Antibody side chains at the surface of a HAD family hydrolase

The target, a HAD family hydrolase: MAILISFDIDGTLEVGDPPGVLTLDMMRSAQDKGCWIGSCSDRTLSGQRDLWEHHDIRVDFVAAKPMLREIMSRFKADGYYHIGDREDLDKRYALDAGFEFLWPHEAILMPWFLSDDNPERP

The starting antibody Fv: VH: QVQLVQSGAEVKKPGSSVKVSCKASGGSFSRSIFSWVRQAPGQGLEYLGEVVPLYDITNYNKKFKGRVTITADKSTSTAYMELSSLRSEDTAVYYCAREEVTGWNTLDHFPYWGQGTMVTVSS VL: DVVMTQSPLSLPVTLGQPASISCRSSQSLLTSNGGGDLNWFQQRPGQSPRRLIYKTSNRASGVPDRFSGSGSGTDFTLKISRVEAEDVGVYYCMQRWSKPPTFGQGTKLEIK

Here is the predicted structure of the unmutated complex.
Amino acid sequence: MAILISFDIDGTLEVGDPPGVLTLDMMRSAQDKGCWIGSCSDRTLSGQRDLWEHHDIRVDFVAAKPMLREIMSRFKADGYYHIGDREDLDKRYALDAGFEFLWPHEAILMPWFLSDDNPERP
Amino acid sequence: QVQLVQSGAEVKKPGSSVKVSCKASGGSFSRSIFSWVRQAPGQGLEYLGEVVPLYDITNYNKKFKGRVTITADKSTSTAYMELSSLRSEDTAVYYCAREEVTGWNTLDHFPYWGQGTMVTVSS
Amino acid sequence: DVVMTQSPLSLPVTLGQPASISCRSSQSLLTSNGGGDLNWFQQRPGQSPRRLIYKTSNRASGVPDRFSGSGSGTDFTLKISRVEAEDVGVYYCMQRWSKPPTFGQGTKLEIK
Repeated sequence: MAILISFDIDGTLEVGDPPGVLTLDMMRSAQDKGCWIGSCSDRTLSGQRDLWEHHDIRVDFVAAKPMLREIMSRFKADGYYHIGDREDLDKRYALDAGFEFLWPHEAILMPWFLSDDNPERP
Repeated sequence: QVQLVQSGAEVKKPGSSVKVSCKASGGSFSRSIFSWVRQAPGQGLEYLGEVVPLYDITNYNKKFKGRVTITADKSTSTAYMELSSLRSEDTAVYYCAREEVTGWNTLDHFPYWGQGTMVTVSS
Repeated sequence: DVVMTQSPLSLPVTLGQPASISCRSSQSLLTSNGGGDLNWFQQRPGQSPRRLIYKTSNRASGVPDRFSGSGSGTDFTLKISRVEAEDVGVYYCMQRWSKPPTFGQGTKLEIK
């Protein structure tokens, strides 16, 4: 059960501006469970790569929001999710690409983000 | 199995505040969404806001933002809704509702509801 | 806010006959799976709401199979194949797709 998880940065991840509720440890936990992870943001692709290098997190992809259909074609997954905080951007691009859309406060509940040692600790 | 038990009815004067509790049993309290919905006499249902106890994440209906505060106490598995600056039009039954993830990827919307708490605002 | 419009608002039905309730949203609730994020609740007299249908057509646990949901996008329908006395109450559609969650006005089902 491999899923692909696309994260907006600003308003979604703790490292965003404004910061969101999802942490980098949650991204790592999902990847450890066999999920594809990456960012899909209004930030430049190089800016996204630099951010991940700075925080020592190896993502599977970086994307601009219009690229989600291309990302879907590159990865074989049982489900495709985009997490973001903007209905007019994140939700619209996700649905247009055939992704499921989640608000950060919904996504944080997913078992994808639980550490193997402590299911109550994200 | 999952149960939501709310505090008892309240009679309040205009301008005061009310705090309604919702005690949860079953499931994981912290990994749930607790929402508050009200129903004025003879009227339909109206969402007020929610809390995710895991990180105290809240979302409010902007109609009530500034007057409603929703909190959660993980140690007692209890969610709270406080409505301030009460007016007569706030007279309603206040329900808590619980959502949780089932399986790997499914967020269940409002499968569990409390019994309701009547709040009457009169001078 | 997404406006949810139910029809009819009052639904008198003869026991044993079918009933149908329509719900229309002011914007699409279409999910990637082709259905919609539309939910149906029943509120019996003096009781809390009870979920009947979620994501357009999925029956909640313990809900009789005489209840069914259908629809897509902006137009959704709840059907009761054979109305029983216990089905008296008010029925609400609800969306949680856009913020804030919103409910229809309710449809009062009564036995003739």

Antibody residues carry H: or L: for the heavy or light chain, target residues have no prefix, and numbering is sequential along each chain. The site is largely helical. The heavy chain covers the stretch from H105 to W112, including the nonpolar I108, L109, M110 and P111, and reaches the loop residue E120. The light chain meets E87, K91 and L95, along with E100 and W103 in strand structure.

The structures and the effects on binding described here are a prediction model's presumably sensible estimates, and none has been measured. Each step is compared with the reference, the best design up to that point.

Step 1. H:L54F, in CDR-H2, is predicted to diminish binding. The leucine only grazes I108, E120 and P122. With phenylalanine the complex cannot be placed reliably, so there are no new contacts from which to read a cause. The starting design remains the reference.

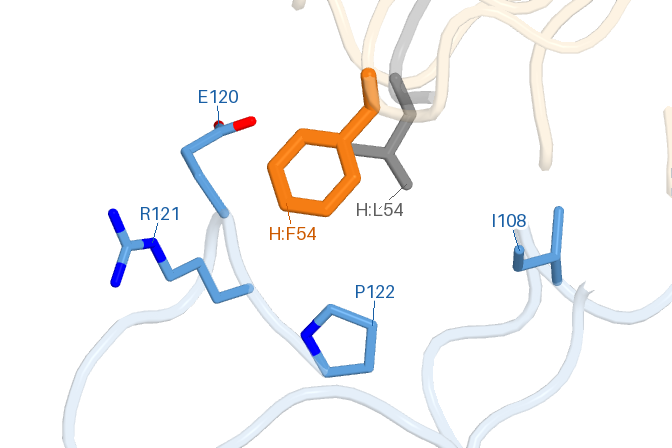
H:L54F near I108, E120 and P122, with the old side chain gray, the new one orange and target residues blue. Dashes in these pictures mark polar contacts in a single prediction; the text goes by what most predictions agree on, which may be fewer bonds.

Step 2. H:E50Y, in CDR-H2, is predicted to boost binding greatly. Glutamate and tyrosine both hydrogen-bond to H105, but the tyrosine also packs against it. H:I33 and H:V52 close in on the same histidine, and L:R96 gains a salt bridge to E106. The likely benefit is a snug enclosure for H105 that preserves the polar contact. This variant becomes the reference.

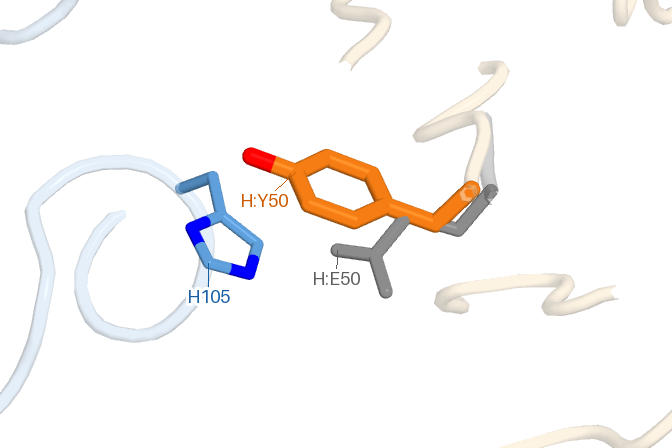
H:E50Y beside target H105.

Step 3. With H:V101L in CDR-H3, predicted binding diminishes. Valine rests on L109 and M110, whereas the longer leucine shifts to M110 and P111, and H:W104 loses its contact with K33. The compact valine seems to seat the loop better, and it stays.

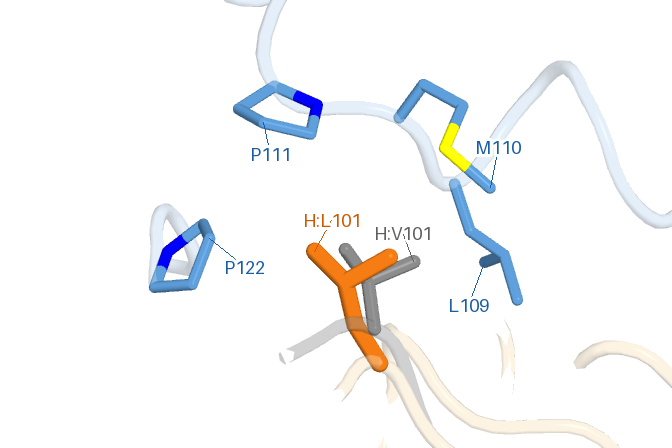
H:V101L with L109, M110 and P111.

Step 4. H:I33L in CDR-H1 and H:W104F in CDR-H3 are together predicted to diminish binding. Isoleucine lies against H105, E106 and L109, while leucine merely brushes H105 and L109. Phenylalanine keeps the tryptophan's packing on M1, P111 and W112 and the backbone hydrogen bond to W112, but trades K33 for I3. H:V52 also leaves H105. Looser packing may be responsible, though the two effects cannot be separated. Neither substitution is kept.

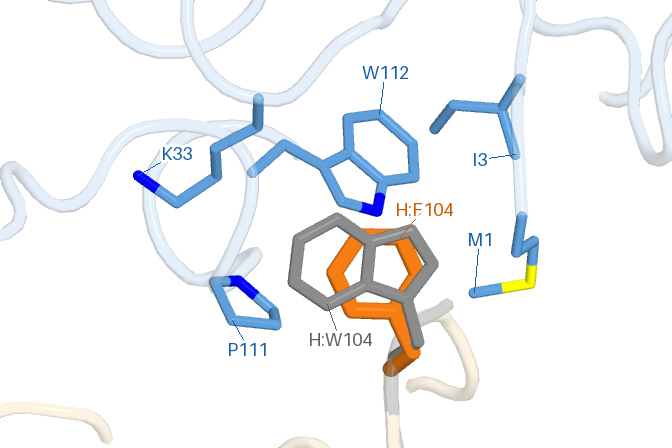
H:W104F among M1, I3, K33, P111 and W112.

Step 5. Combining H:S32P in CDR-H1 with H:I57L in CDR-H2 sharply diminishes predicted binding. In the reference, the serine hardly reaches L109 and the isoleucine sits on V21 and I108. The variant gives no dependable arrangement of the complex. Proline could restrict the loop backbone, or leucine's different branching could spoil the fit, but both ideas are conjecture. The pair is dropped.

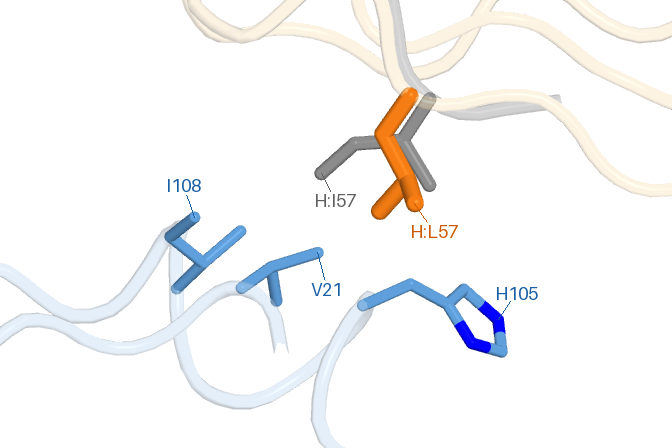
H:I57L near V21, H105 and I108.

Step 6. H:G103E, in CDR-H3, is expected to diminish binding. Either residue only skims P111, so the added charge finds no partner, and elsewhere H:I33 comes away from H105. The loop may depend on glycine's backbone freedom. The reference is unchanged.

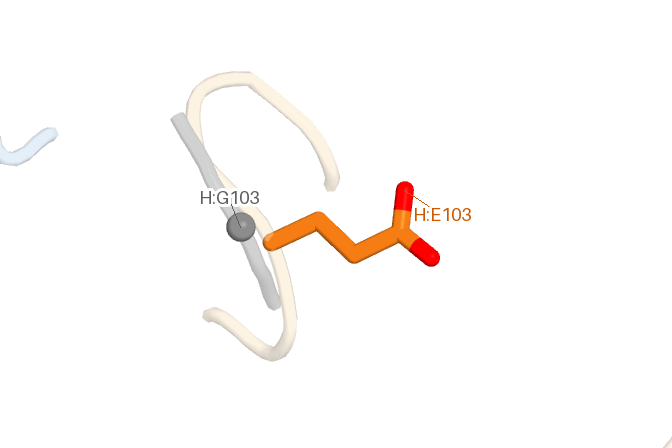
H:G103E, with no target residue near enough to be drawn.

Step 7. L:R96N, in CDR-L3, is expected to boost binding. Arginine forms a salt bridge with E106, while asparagine gives this up and makes only glancing contact with K91. The contacts do not explain the gain, although less positive charge near K91 is a possible reason. The substitution is carried forward.

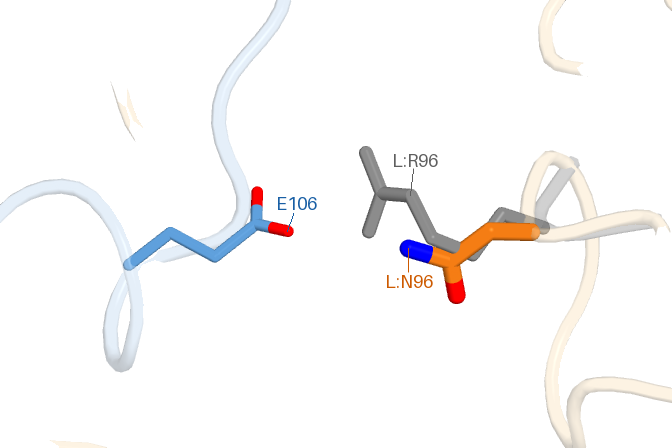
L:R96N and target E106.

Step 8. Predicted binding diminishes with H:N105W in CDR-H3. Asparagine hydrogen-bonds to Y81 and leans on W112. Tryptophan spreads over M1, Y81 and W112, with a backbone hydrogen bond to Y81, while H:R31 loses its packing on E120. The broader contact apparently fails to make up for the small polar side chain, so asparagine is retained.

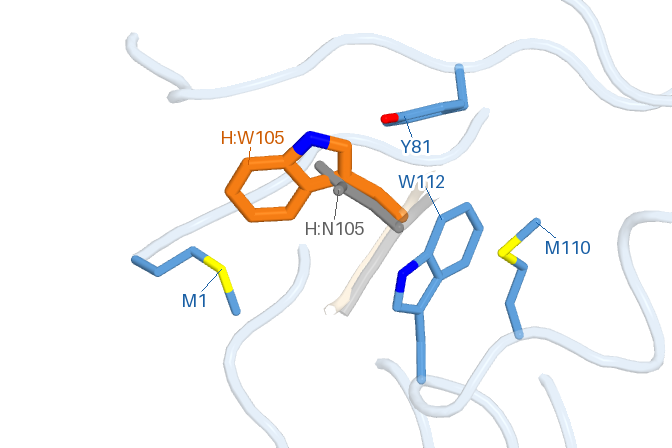
H:N105W with M1, Y81 and W112.

Step 9. L:S98L, in CDR-L3, is predicted to diminish binding. Serine's hydrogen bond to E87 gives way to plain packing, probably a poor exchange beside a carboxylate. Elsewhere, H:I33 gains contact with E106 and L:K55 a salt bridge to E100, but H:E99 comes close to the like-charged E106. The hydrogen bond from H:S30 to E120 is lost, as is the packing of L:S32 on G98 and L:W97 on E87. Serine stays.

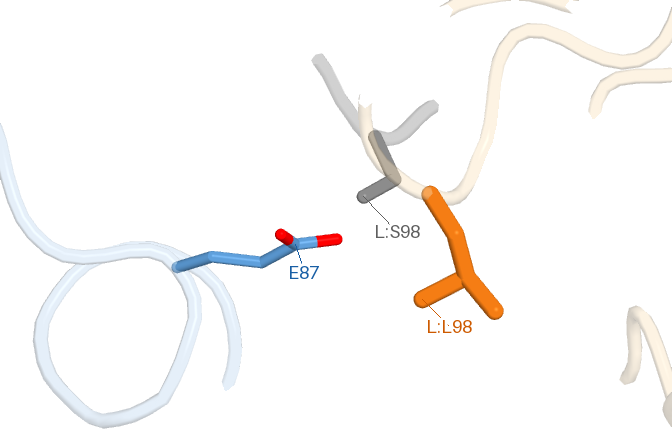
L:S98L beside E87.

Step 10. H:V52E, in CDR-H2, greatly diminishes modelled binding. Valine packs against H105, whereas glutamate lies on L109. H:L54 picks up R121, but H:R31 loses its hydrogen bond to the I108 backbone and its packing on L109 and E120. A carboxylate against this nonpolar surface probably sheds water without compensation. The variant is set aside.

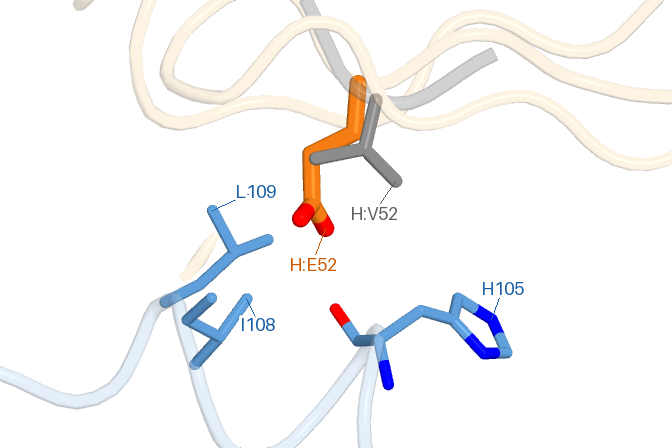
H:V52E near H105, I108 and L109.

Step 11. H:Y50E, which restores the starting residue, is predicted to diminish binding by a wide margin. The hydrogen bond to H105 survives, but neither H:E50 nor H:I33 packs against that histidine, and H:V52 gains contact with L109. Together with step 2, this suggests that the ring's packing is what distinguishes tyrosine, which is kept.

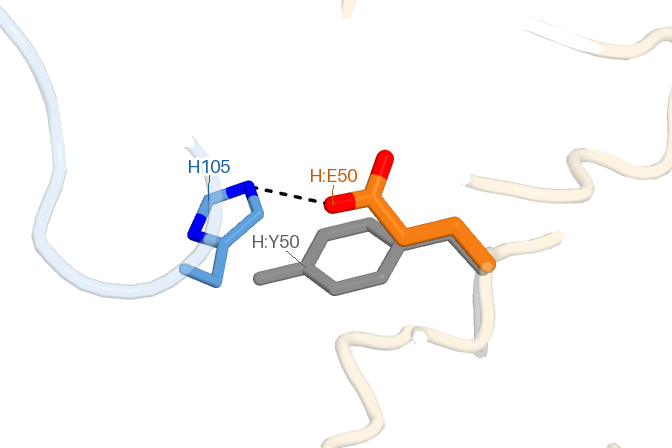
H:Y50E beside target H105.

Step 12. Made together, H:I33M in CDR-H1 and L:K99F in CDR-L3 diminish predicted binding. Methionine holds H105 but lets go of L109. Phenylalanine loses the lysine's packing on W103 and scarcely reaches E87. H:L54 gains contact with P122. Either loss could account for the result, and neither substitution is adopted.

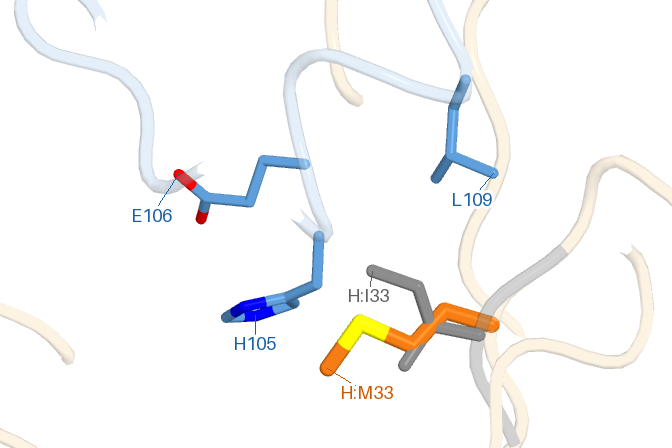
H:I33M with H105, E106 and L109.

Step 13. H:R31N, in CDR-H1, is expected to diminish binding. Arginine hydrogen-bonds to the backbone of I108 and L109 and lies along L109, L114 and E120. Asparagine, apparently too short for this role, just brushes L109. Nearby, H:I33 moves from H105 to E106 and H:V52 meets L109. Arginine remains.

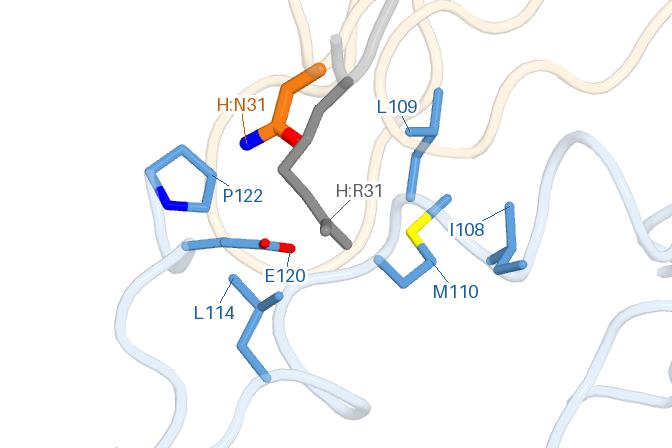
H:R31N among I108, L109, M110, L114 and E120.

Step 14. H:E99S, in CDR-H3, is predicted to boost binding. Neither residue touches the target consistently, but H:H109 gains a hydrogen bond to E106, while H:R31 loses its packing on E120. The effect seems indirect: removing a negative charge may ease the approach to E106 and free H:H109 to engage it. The variant takes over as the reference.

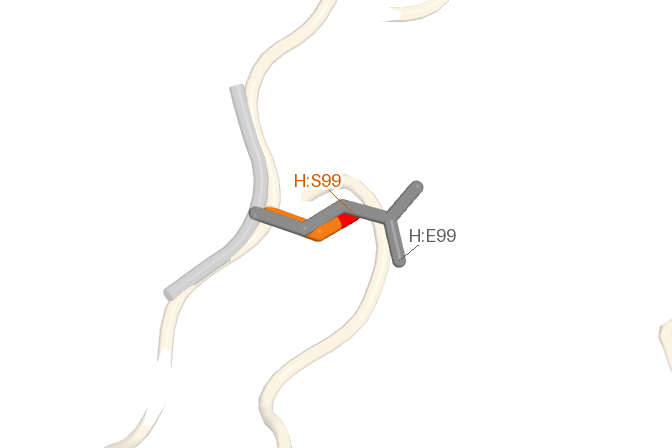
H:E99S, with no target residue within drawing range.

Step 15. H:I33L and H:W104F, the pair from step 4, diminish predicted binding in this newer background too. Leucine again makes only faint contact with H105 and L109, and both H:V52 and H:I57 withdraw from H105. Phenylalanine keeps P111 and W112 but exchanges M1 and K33 for I3. The enclosure of H105 appears sensitive to this pair, though neither substitution can be singled out. The reference stands.

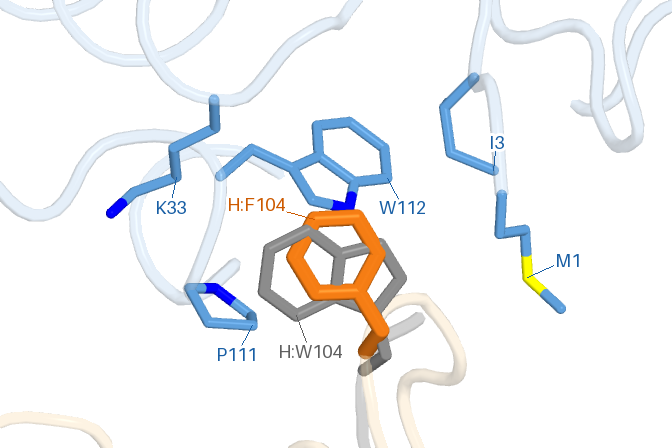
H:W104F near M1, I3, K33, P111 and W112.

Step 16. H:Y55K in CDR-H2 and L:K99I in CDR-L3 are jointly predicted to boost binding. The new lysine keeps the tyrosine's contact with I108 but not with M26, and H:L54 now settles on I108. Isoleucine takes over the packing on W103, where a wholly nonpolar side chain may suit the indole ring. The gain cannot be assigned to either substitution alone, and both enter the reference.

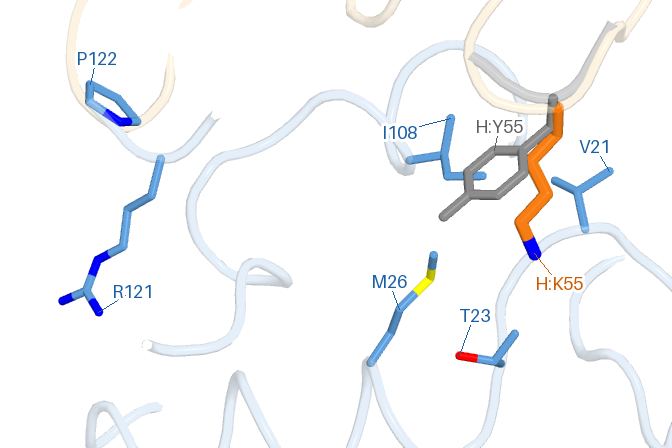
H:Y55K with V21, T23, M26 and I108.

Step 17. L:N96D and L:W97R, both in CDR-L3, are jointly predicted to diminish binding. Aspartate loses even the asparagine's light touch on K91. Tryptophan spans E87, K91, R92 and L95, whereas arginine retains only the packing and backbone hydrogen bond at K91, and sets its positive charge beside that lysine. The bond from H:H109 to E106 also disappears. Lost packing and repulsion are plausible causes, and the pair is not kept.

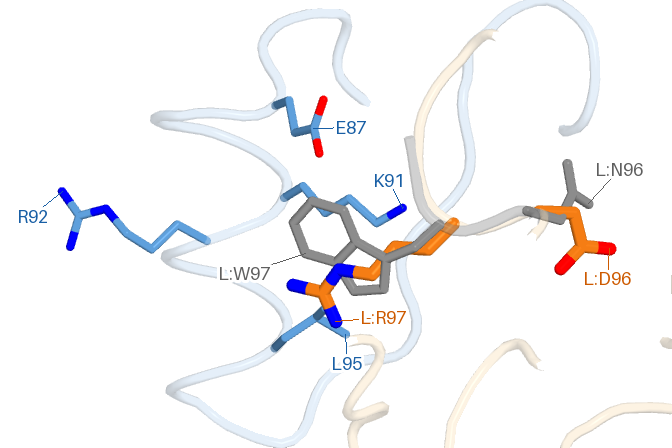
L:W97R and L:N96D near E87, K91, R92 and L95.

The best design overall comes from step 16. It carries H:E50Y, H:Y55K, H:E99S, L:R96N and L:K99I, has a confidently modelled interface, and is predicted to bind far better than the start.

Its sequence: VH: QVQLVQSGAEVKKPGSSVKVSCKASGGSFSRSIFSWVRQAPGQGLEYLGYVVPLKDITNYNKKFKGRVTITADKSTSTAYMELSSLRSEDTAVYYCARSEVTGWNTLDHFPYWGQGTMVTVSS VL: DVVMTQSPLSLPVTLGQPASISCRSSQSLLTSNGGGDLNWFQQRPGQSPRRLIYKTSNRASGVPDRFSGSGSGTDFTLKISRVEAEDVGVYYCMQNWSIPPTFGQGTKLEIK

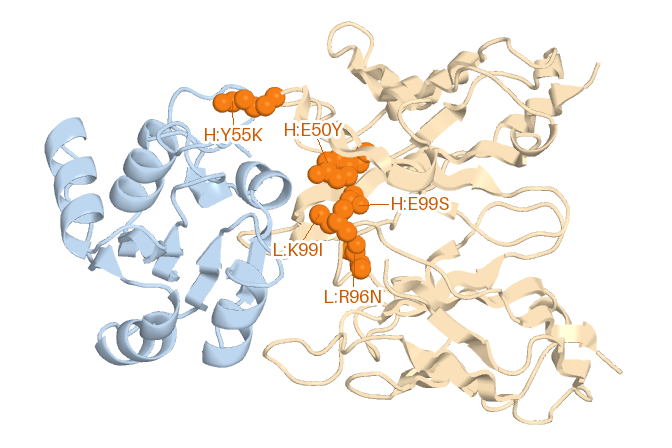
The final complex, with the target pale blue, the antibody pale orange and side chains that differ from the start as orange spheres.

The predictions favor a binder that packs closely around H105, I108 and L109. The clearest preference is for H:Y50, which offers H105 both a ring and a hydrogen bond. Branched nonpolar residues at H:I33, H:V52, H:I57 and H:V101 cover the surrounding surface, and the long H:R31 reaches the target backbone. Small polar side chains are preferred at H:N105, facing Y81, and at L:S98, facing E87. Neutral residues also do better than the original charged ones at H:S99 and L:N96, despite little direct contact.

Broad aromatic contacts come from H:W104, over P111 and W112, and from L:W97, over K91 and L95, while H:K55 meets I108 and L:I99 meets W103. The evidence for these residues, as for H:I33 and H:I57, comes only from paired substitutions.

The predictions argue against a carboxylate on the nonpolar patch by L109, and probably against like charges near E106 or K91. They also discourage the larger replacements tried at H:L54, H:V101, H:G103, H:N105 and L:S98, even where the new side chain touches more of the target.